# Edits to a minibinder against a Veillonella LpdD-like protein

The target was the LpdD-like chaperone-like domain-containing protein from Veillonella, or possibly one domain of it.

Target sequence: MNSYDEMKVKRYTYGVTPYCIQAIVTFVGQDISVTIGGGNRYHIGAVAIATPSESIINPGKTTITTSVMAVLGHKDDVLAKDAAIKLSRHFNTTVTVSVGVHVDDADILDIEKLLENSKLLVEQIIQN

Starting binder sequence: GLDVDAILSDEKVQQVKFEFSITDGDDDLLKIEIYIFIYEGKKYLAIYFQDELTKDLFVAKLN

Co-folded model of the target and the binder:
């Protein structure tokens, strides 16, 4: 059995409680599906899909076309969009990202830690 | 009128968002944001249109 017969799955974790972020990455052919959860209550608040195309205006550069749907707080949509764009650009393929990150009664510092950990988690995905 | 930016920033406001964007690096070349939200018992539609230079907002009350 070769790798083309199964969807490969990888798991990533970054940070410590209550700011621990986890990702499950599924490879669907060349395309990538990512689920990101974290904090002290898992949910899904936003989903993004991003795909690359060659820039007509700046030949040799890639633009990313992204669609985002969100039903809860602005942070999940920002995380989903940013991760989808970065991963789509790096892997040069279509990427979906579903995000649900929550810390009860989060203040600005809590949100900043969640955002930082999410960025570092995406970097782990890129480096591996 | 309504301060839509302040309303949508409130986490207690029930809302749904759709966004379409085209990006180059960290810059949005085009961004369209569509919100449906409930405020003081009424439903609203807000649409932001943004390019590199401008940002426009359309708001309508829904029944």
């Amino acid at each position: 059995m070769n790798s083309y017969d199964e969807m490969k799955v990888k798991r990533y974790t970054y940070g410590v409680t209550p700011y621990c972020i986890q990702a499950i990455v599924t490879f669907v052919g060349q395309d990538i599906s990512v689920t990101i959860g974290g904090g002290n209550r898992y949910h899904i608040g936003a989903v993004a899909i991003a795909t690359p195309s060659e820039s007509i205006i700046n030949p040799g550069k890639t633009t990313i076309t992204t669609s985002v749907m969100a039903v809860l707080g602005h942070k999940d949509d920002v995380l989903a969009k940013d991760a989808a764009i970065k991963l789509s650009r790096h892997f040069n393929t279509t990427v979906t990202v579903s995000v649900g990150v929550h810390v009860d009664d989060a203040d600005i510092l809590d949100i900043e830690k969640l955002l930082e950990n999410s960025k570092l988690l995406v970097e782990q995905i890129i480096q591996n | 009128g309504l301060d839509v930016d302040a309303i949508l920033s409130d986490e207690k406001v029930q809302q749904v968002k759709f966004e379409f964007s085209i990006t180059d690096g960290d810059d949005d070349l085009l961004k369209i944001e569509i919100y449906i939200f409930i405020y003081e018992g009424k439903k609203y539609l807000a649409i932001y249109f943004q390019d590199e230079l401008t940002k426009d907002l359309f708001v309508a009350k829904l029944n």

All structures and outcomes below were computed, and remain predictions that no measurement has verified.

## The binder's first strand and helix

The first round changed E to R at position 19. The binder's E19 had paired its backbone with target V68, packed against V68 and K81, and formed a salt bridge with K81. The edit appeared to impair predicted binding severely. No reliable pose emerged, probably because arginine replaced an attraction to K81 with repulsion.

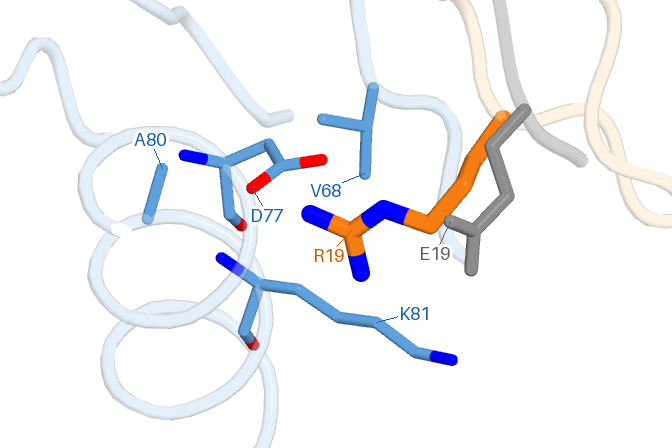
E to R at position 19, overlaid on the earlier pose near target V68, D77 and K81, with the old side chain gray, the new one orange and target residues blue. Only one of the repeated predictions is pictured each time, with dashes for its possible hydrogen bonds; the text goes by what most predictions agree on, which may be fewer bonds.

In round 2 the binder was altered by L to Q at position 8, a helix residue whose backbone had hydrogen-bonded to target H74. Its predicted grip stayed about as it was, and the starting design remained the current lead. Q8 made no lasting contact, suggesting that the bond mattered little.

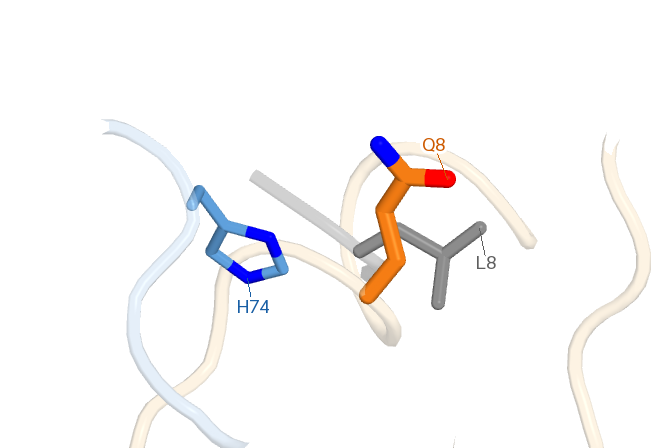
L to Q at position 8, beside target H74.

Round 3 tried S to L at position 21, where the binder's backbone had paired with target T66. The modelled association was strongly disfavored relative to the current lead, and the complex could not be placed with confidence. Leucine may have been too bulky to let the strands meet.

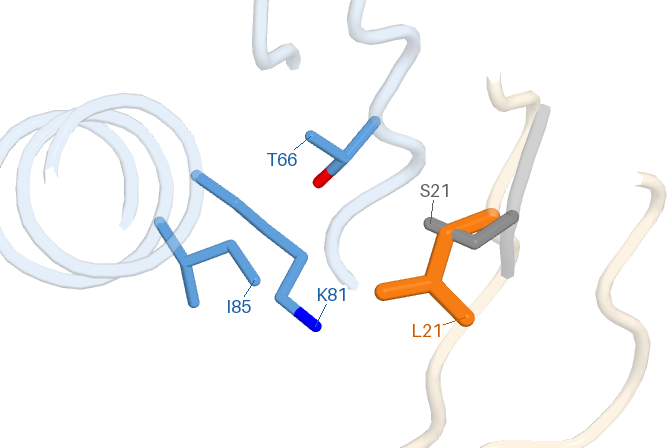
S to L at position 21, near target T66, K81 and I85.

Round 4 combined F to Y at position 20, S to A at position 21 and I to F at position 36. Binder F20 had rested on target T65, S21 had paired with T66, and I36, on the second strand, had lacked a stable target contact. Introducing these edits raised the predicted affinity, and this design became the current lead. Y20 and A21 kept the old contacts, F36 gained none, and binder V16 now packed against target V71. No single edit could be credited, although alanine evidently fitted where leucine had not.

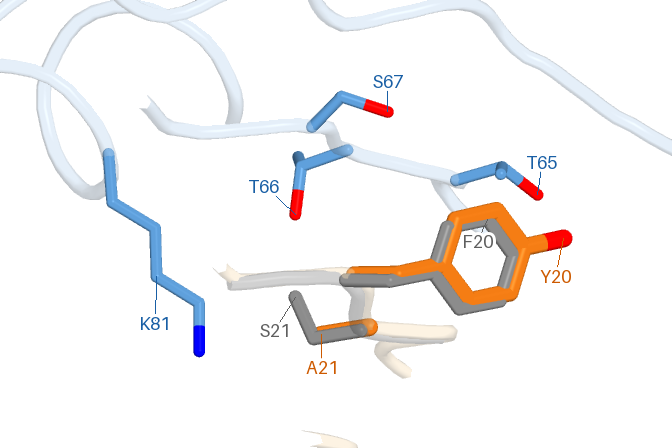
S to A at position 21 and F to Y at position 20, with target T65, T66, S67 and K81.

Round 5 brought together E to K at position 11, K to M at position 17 and E to K at position 19. Binder E11, in a loop, had only grazed target H74. K17 had paired with target A70 and formed a salt bridge with D77, while E19 had engaged V68 and K81. The prediction: a much worse binder, with no dependable pose. Removing both salt bridges was a plausible cause, but this round could not apportion the loss.

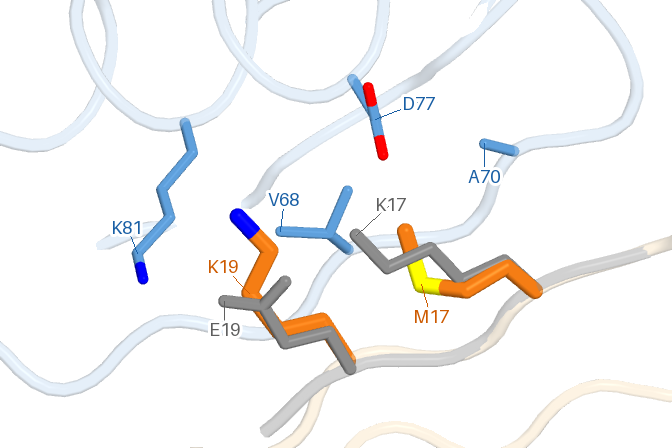
E to K at position 19 and K to M at position 17, overlaid on the earlier pose near target V68, A70, D77 and K81.

## The turn out of the first strand

Round 6 changed G to E at position 25, a loop residue whose backbone had hydrogen-bonded to target R89. The edit appeared to have little effect on predicted binding and was not retained. E25 kept that bond, which needed no particular side chain, and added nothing.

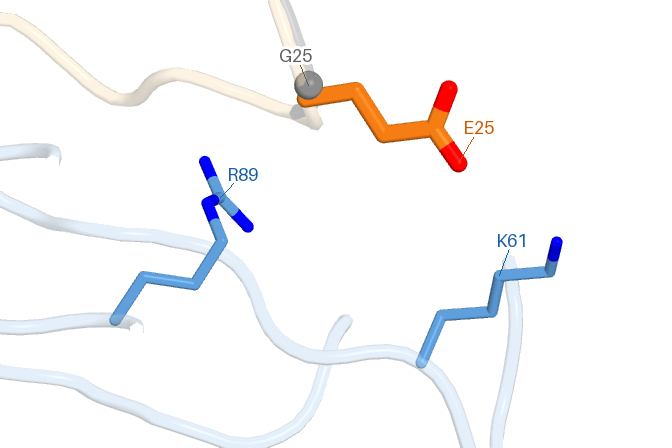
G to E at position 25, near target K61 and R89.

In round 7 the binder was altered by D to E at position 24, where aspartate had lain against target T63. Its modelled grip tightened, making this the current lead. E24 hydrogen-bonded to target S55, N58 and T63, although binder I22 lost its packing on T63. The extra methylene probably brought the carboxylate within reach of these polar partners.

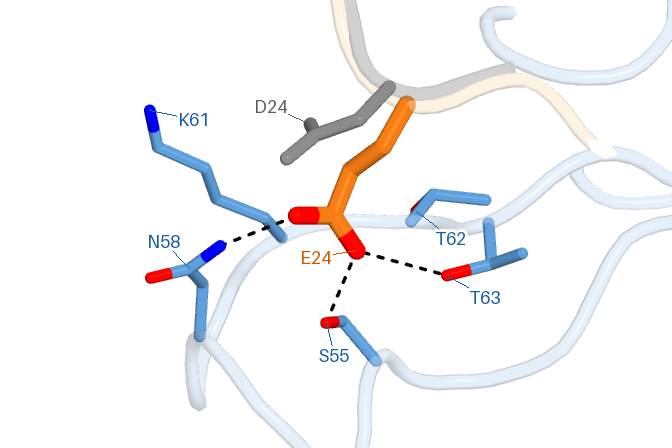
D to E at position 24, among target S55, N58 and T63.

## The charged residues of the first strand

Round 8 tested K to M at position 17 alone, at the binder's link to target A70 and D77. The predicted association was heavily disfavored against the current lead, and no convincing pose was found. Methionine has much of lysine's length without its charge, so the salt bridge to D77 was probably essential.

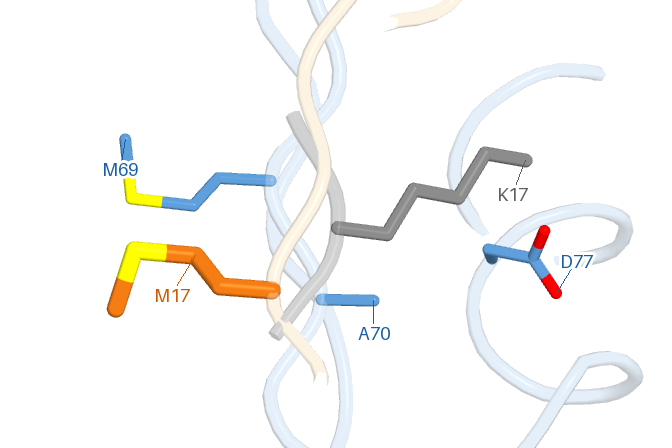
K to M at position 17, near target A70 and D77.

Round 9 changed E to D at position 19, the binder's contact with target V68 and K81. Introducing aspartate sharply lowered the computed affinity. D19 retained the V68 contacts and the salt bridge but no longer packed against K81, and binder T23 lost its packing on target I85. Charge alone seemed insufficient, with glutamate's length also needed to seat the strand.

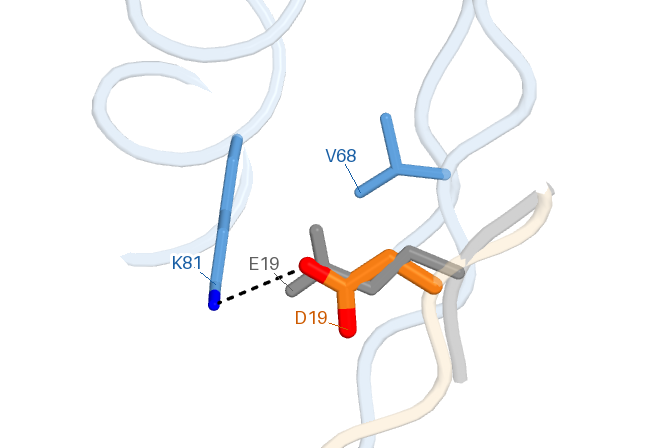
D in place of E at position 19, with target V68 and K81.

Round 10 tried E to K at position 19 by itself, again replacing the partner of target V68 and K81. The modelled result: a far worse binder. The pose shifted, and K19 took the contacts that binder K17 had held, with target A70 and D77. The target's charges therefore seemed to set the alignment of the strands.

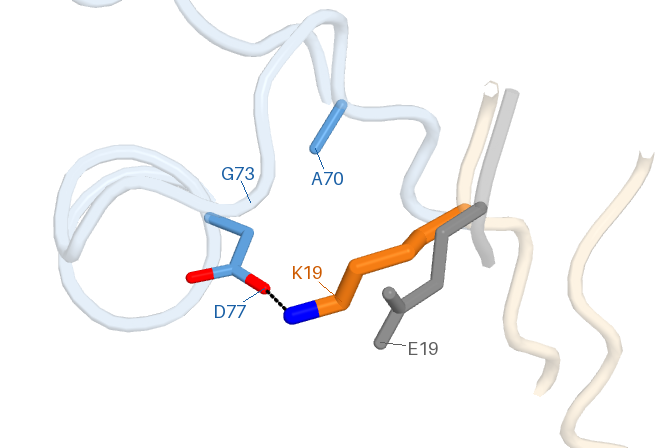
E to K at position 19, with the old binder overlaid on the new pose, near target A70, G73 and D77.

## The length of the strand and its flanks

Round 11 changed V to W at position 16, where the binder had packed against target V71. The edit appeared to leave predicted binding much the same and was set aside. W16 lay against target M69 instead, and binder E24 added packing on T63. One hydrophobic contact had seemingly been traded for another.

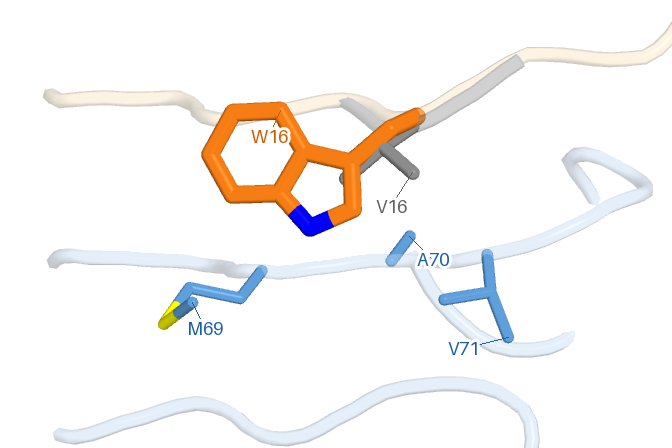
V to W at position 16, near target M69 and V71.

In round 12 the binder was altered by G to D at position 25, the site of the backbone bond to target R89. Its expected grip was essentially unchanged, so glycine stayed. D25 kept the bond and added packing and a salt bridge with target K61. An exposed ion pair may have gained little over contact with water.

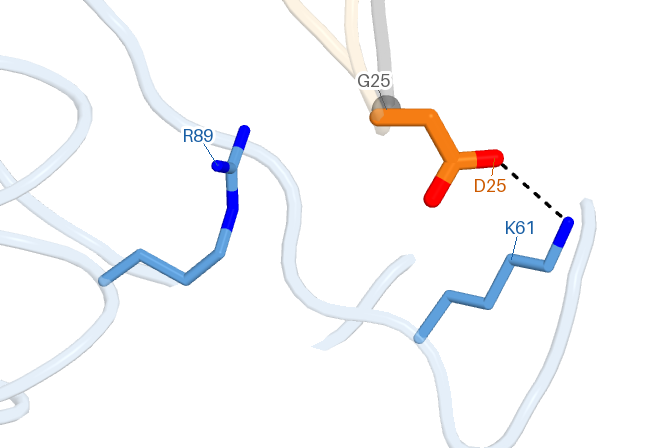
G to D at position 25, with target K61 and R89.

Round 13 tried F to Y at position 18, whose ring had rested on target S67 and M69. The predicted association was on par with the current lead, which was kept. Y18 packed only against M69, suggesting that either ring served this surface adequately.

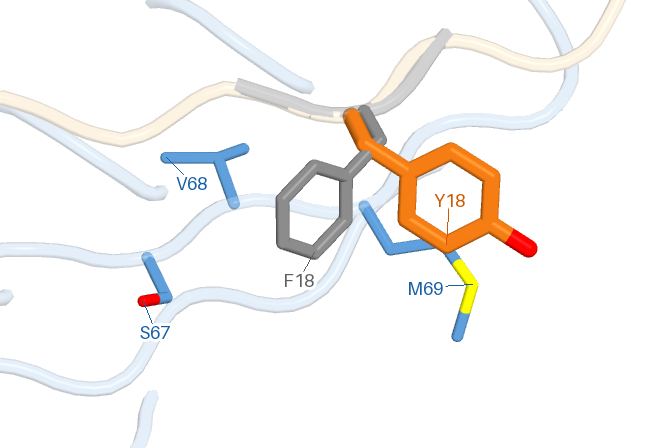
F to Y at position 18, beside target S67 and M69.

Round 14 combined Q to N at position 15, A to K at position 21 and E to M at position 24. Binder Q15 had brushed target V71, L72 and H74, A21 had paired with T66, and E24 had bonded to S55, N58 and T63. Introducing these edits greatly lowered the predicted affinity and left the pose unresolved. Crowding at position 21 and lost hydrogen bonds at position 24 were both plausible causes, but neither was isolated.

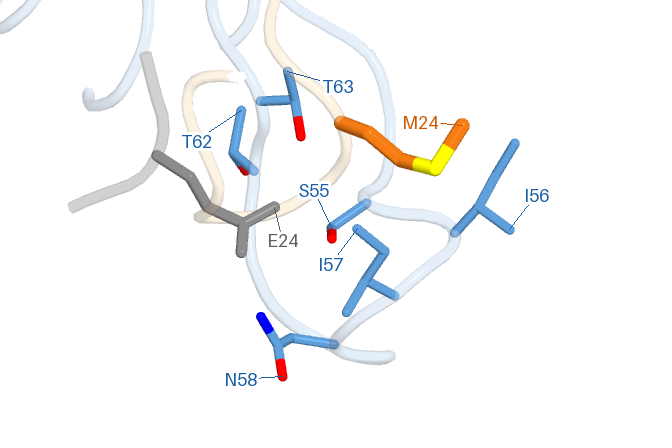
E to M at position 24, overlaid on the earlier pose near target S55, N58 and T63.

Round 15 changed L to I at position 8, which by then made only glancing contact with target H74. The prediction: no real change in binding, and leucine stayed. Like glutamine earlier, I8 found no consistent partner, as would be expected at the margin of the interface.

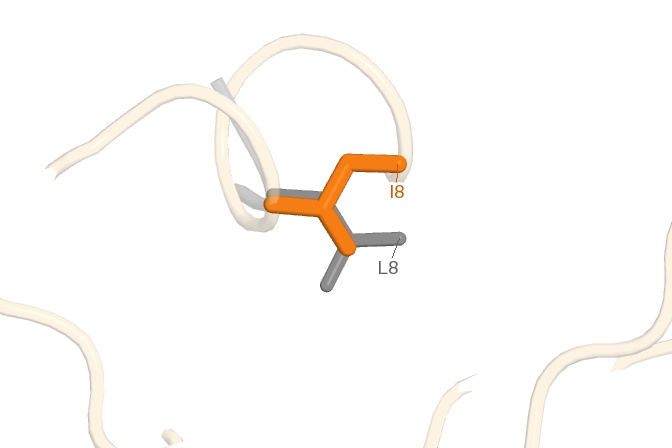
L to I at position 8, with no target residue near enough to draw.

Round 16 changed T to Y at position 23. Binder T23 had paired with target I64 and packed against I85. The edit appeared to impair predicted binding and was dropped. Y23 kept both contacts, packed against target T66 and hydrogen-bonded to K81, but binder G25 lost its bond to R89 and binder D28 its salt bridge with K81. The large ring probably displaced more than it contributed.

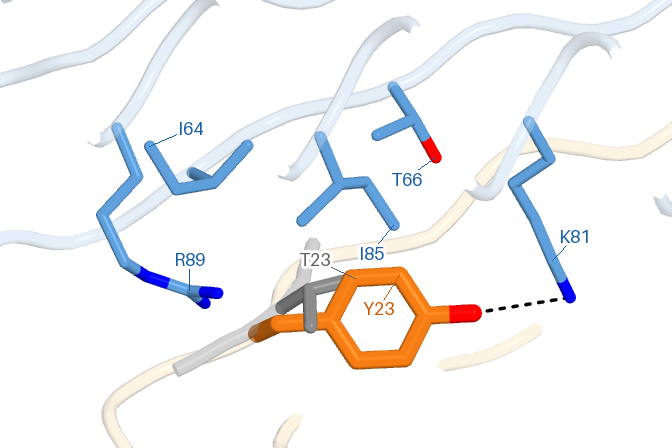
T to Y at position 23, among target I64, T66, K81, I85 and R89.

In round 17 the binder was altered by Q to G at position 15, where glutamine had lightly touched target V71, L72 and H74. Its predicted grip tightened, and the variant became the current lead. G15 formed a backbone hydrogen bond with L72, and binder V13 and Y35 now packed against that leucine. Glycine's small size and flexibility probably allowed a closer approach that extended the strand pairing.

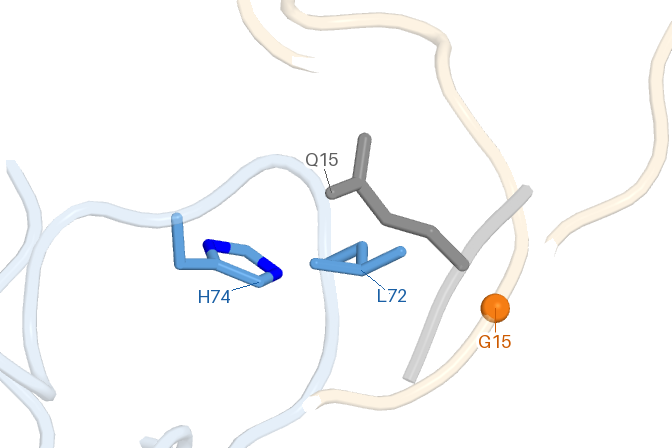
Q to G at position 15, near target L72 and H74.

Round 18 tried F to M at position 37, a second-strand residue at the fringe of target L72. The modelled association was disfavored relative to the current lead, so phenylalanine stayed. M37 remained just as marginal, while binder L8 gained packing on L72. These contacts did not explain the loss, though the ring may have supported the binder's own fold.

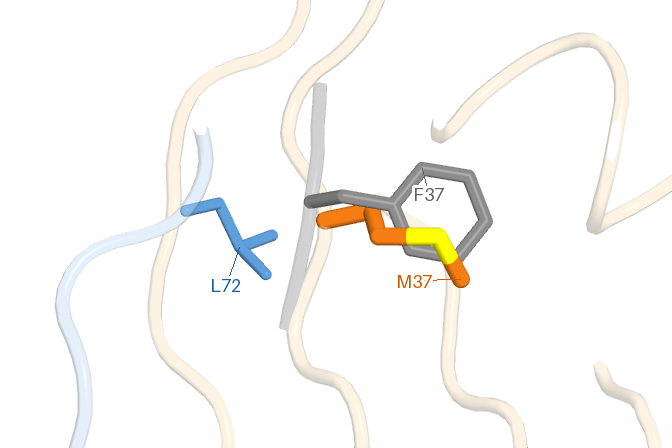
F to M at position 37, near target L72.

## The complete interface

The best design came from round 17 and carried Q to G at position 15, F to Y at position 20, S to A at position 21, D to E at position 24 and I to F at position 36. It was predicted to bind far better than the start, with a confidently modelled interface.

Final binder sequence: GLDVDAILSDEKVQGVKFEYAITEGDDDLLKIEIYFFIYEGKKYLAIYFQDELTKDLFVAKLN

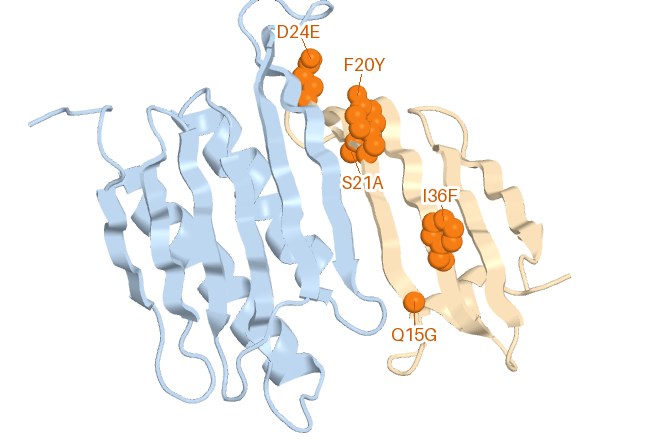
The whole final complex, with the target pale blue, the binder pale orange and side chains that differ from the start shown as orange spheres.

The predictions favored a binder strand whose backbone paired, at positions 15, 17, 19, 21 and 23, with target L72, A70, V68, T66 and I64. On that strand they favored lysine at 17 for target D77 and glutamate at 19 for K81, which binder D28 also engaged. Glutamate at 24 suited target S55, N58 and T63. Small residues suited the close approaches: glycine at 15, alanine or serine at 21, and threonine at 23 against target I85. Aromatic rings at 18 and 20 covered target M69 and T65, while binder V13 and Y35 packed against L72. Positions 8, 16 and 25 tolerated the replacements tried.

The predictions argued against removing the charge at binder position 17, reversing the charge or shortening the side chain at 19, adding bulk at 21 or 23, and replacing phenylalanine with methionine at 37.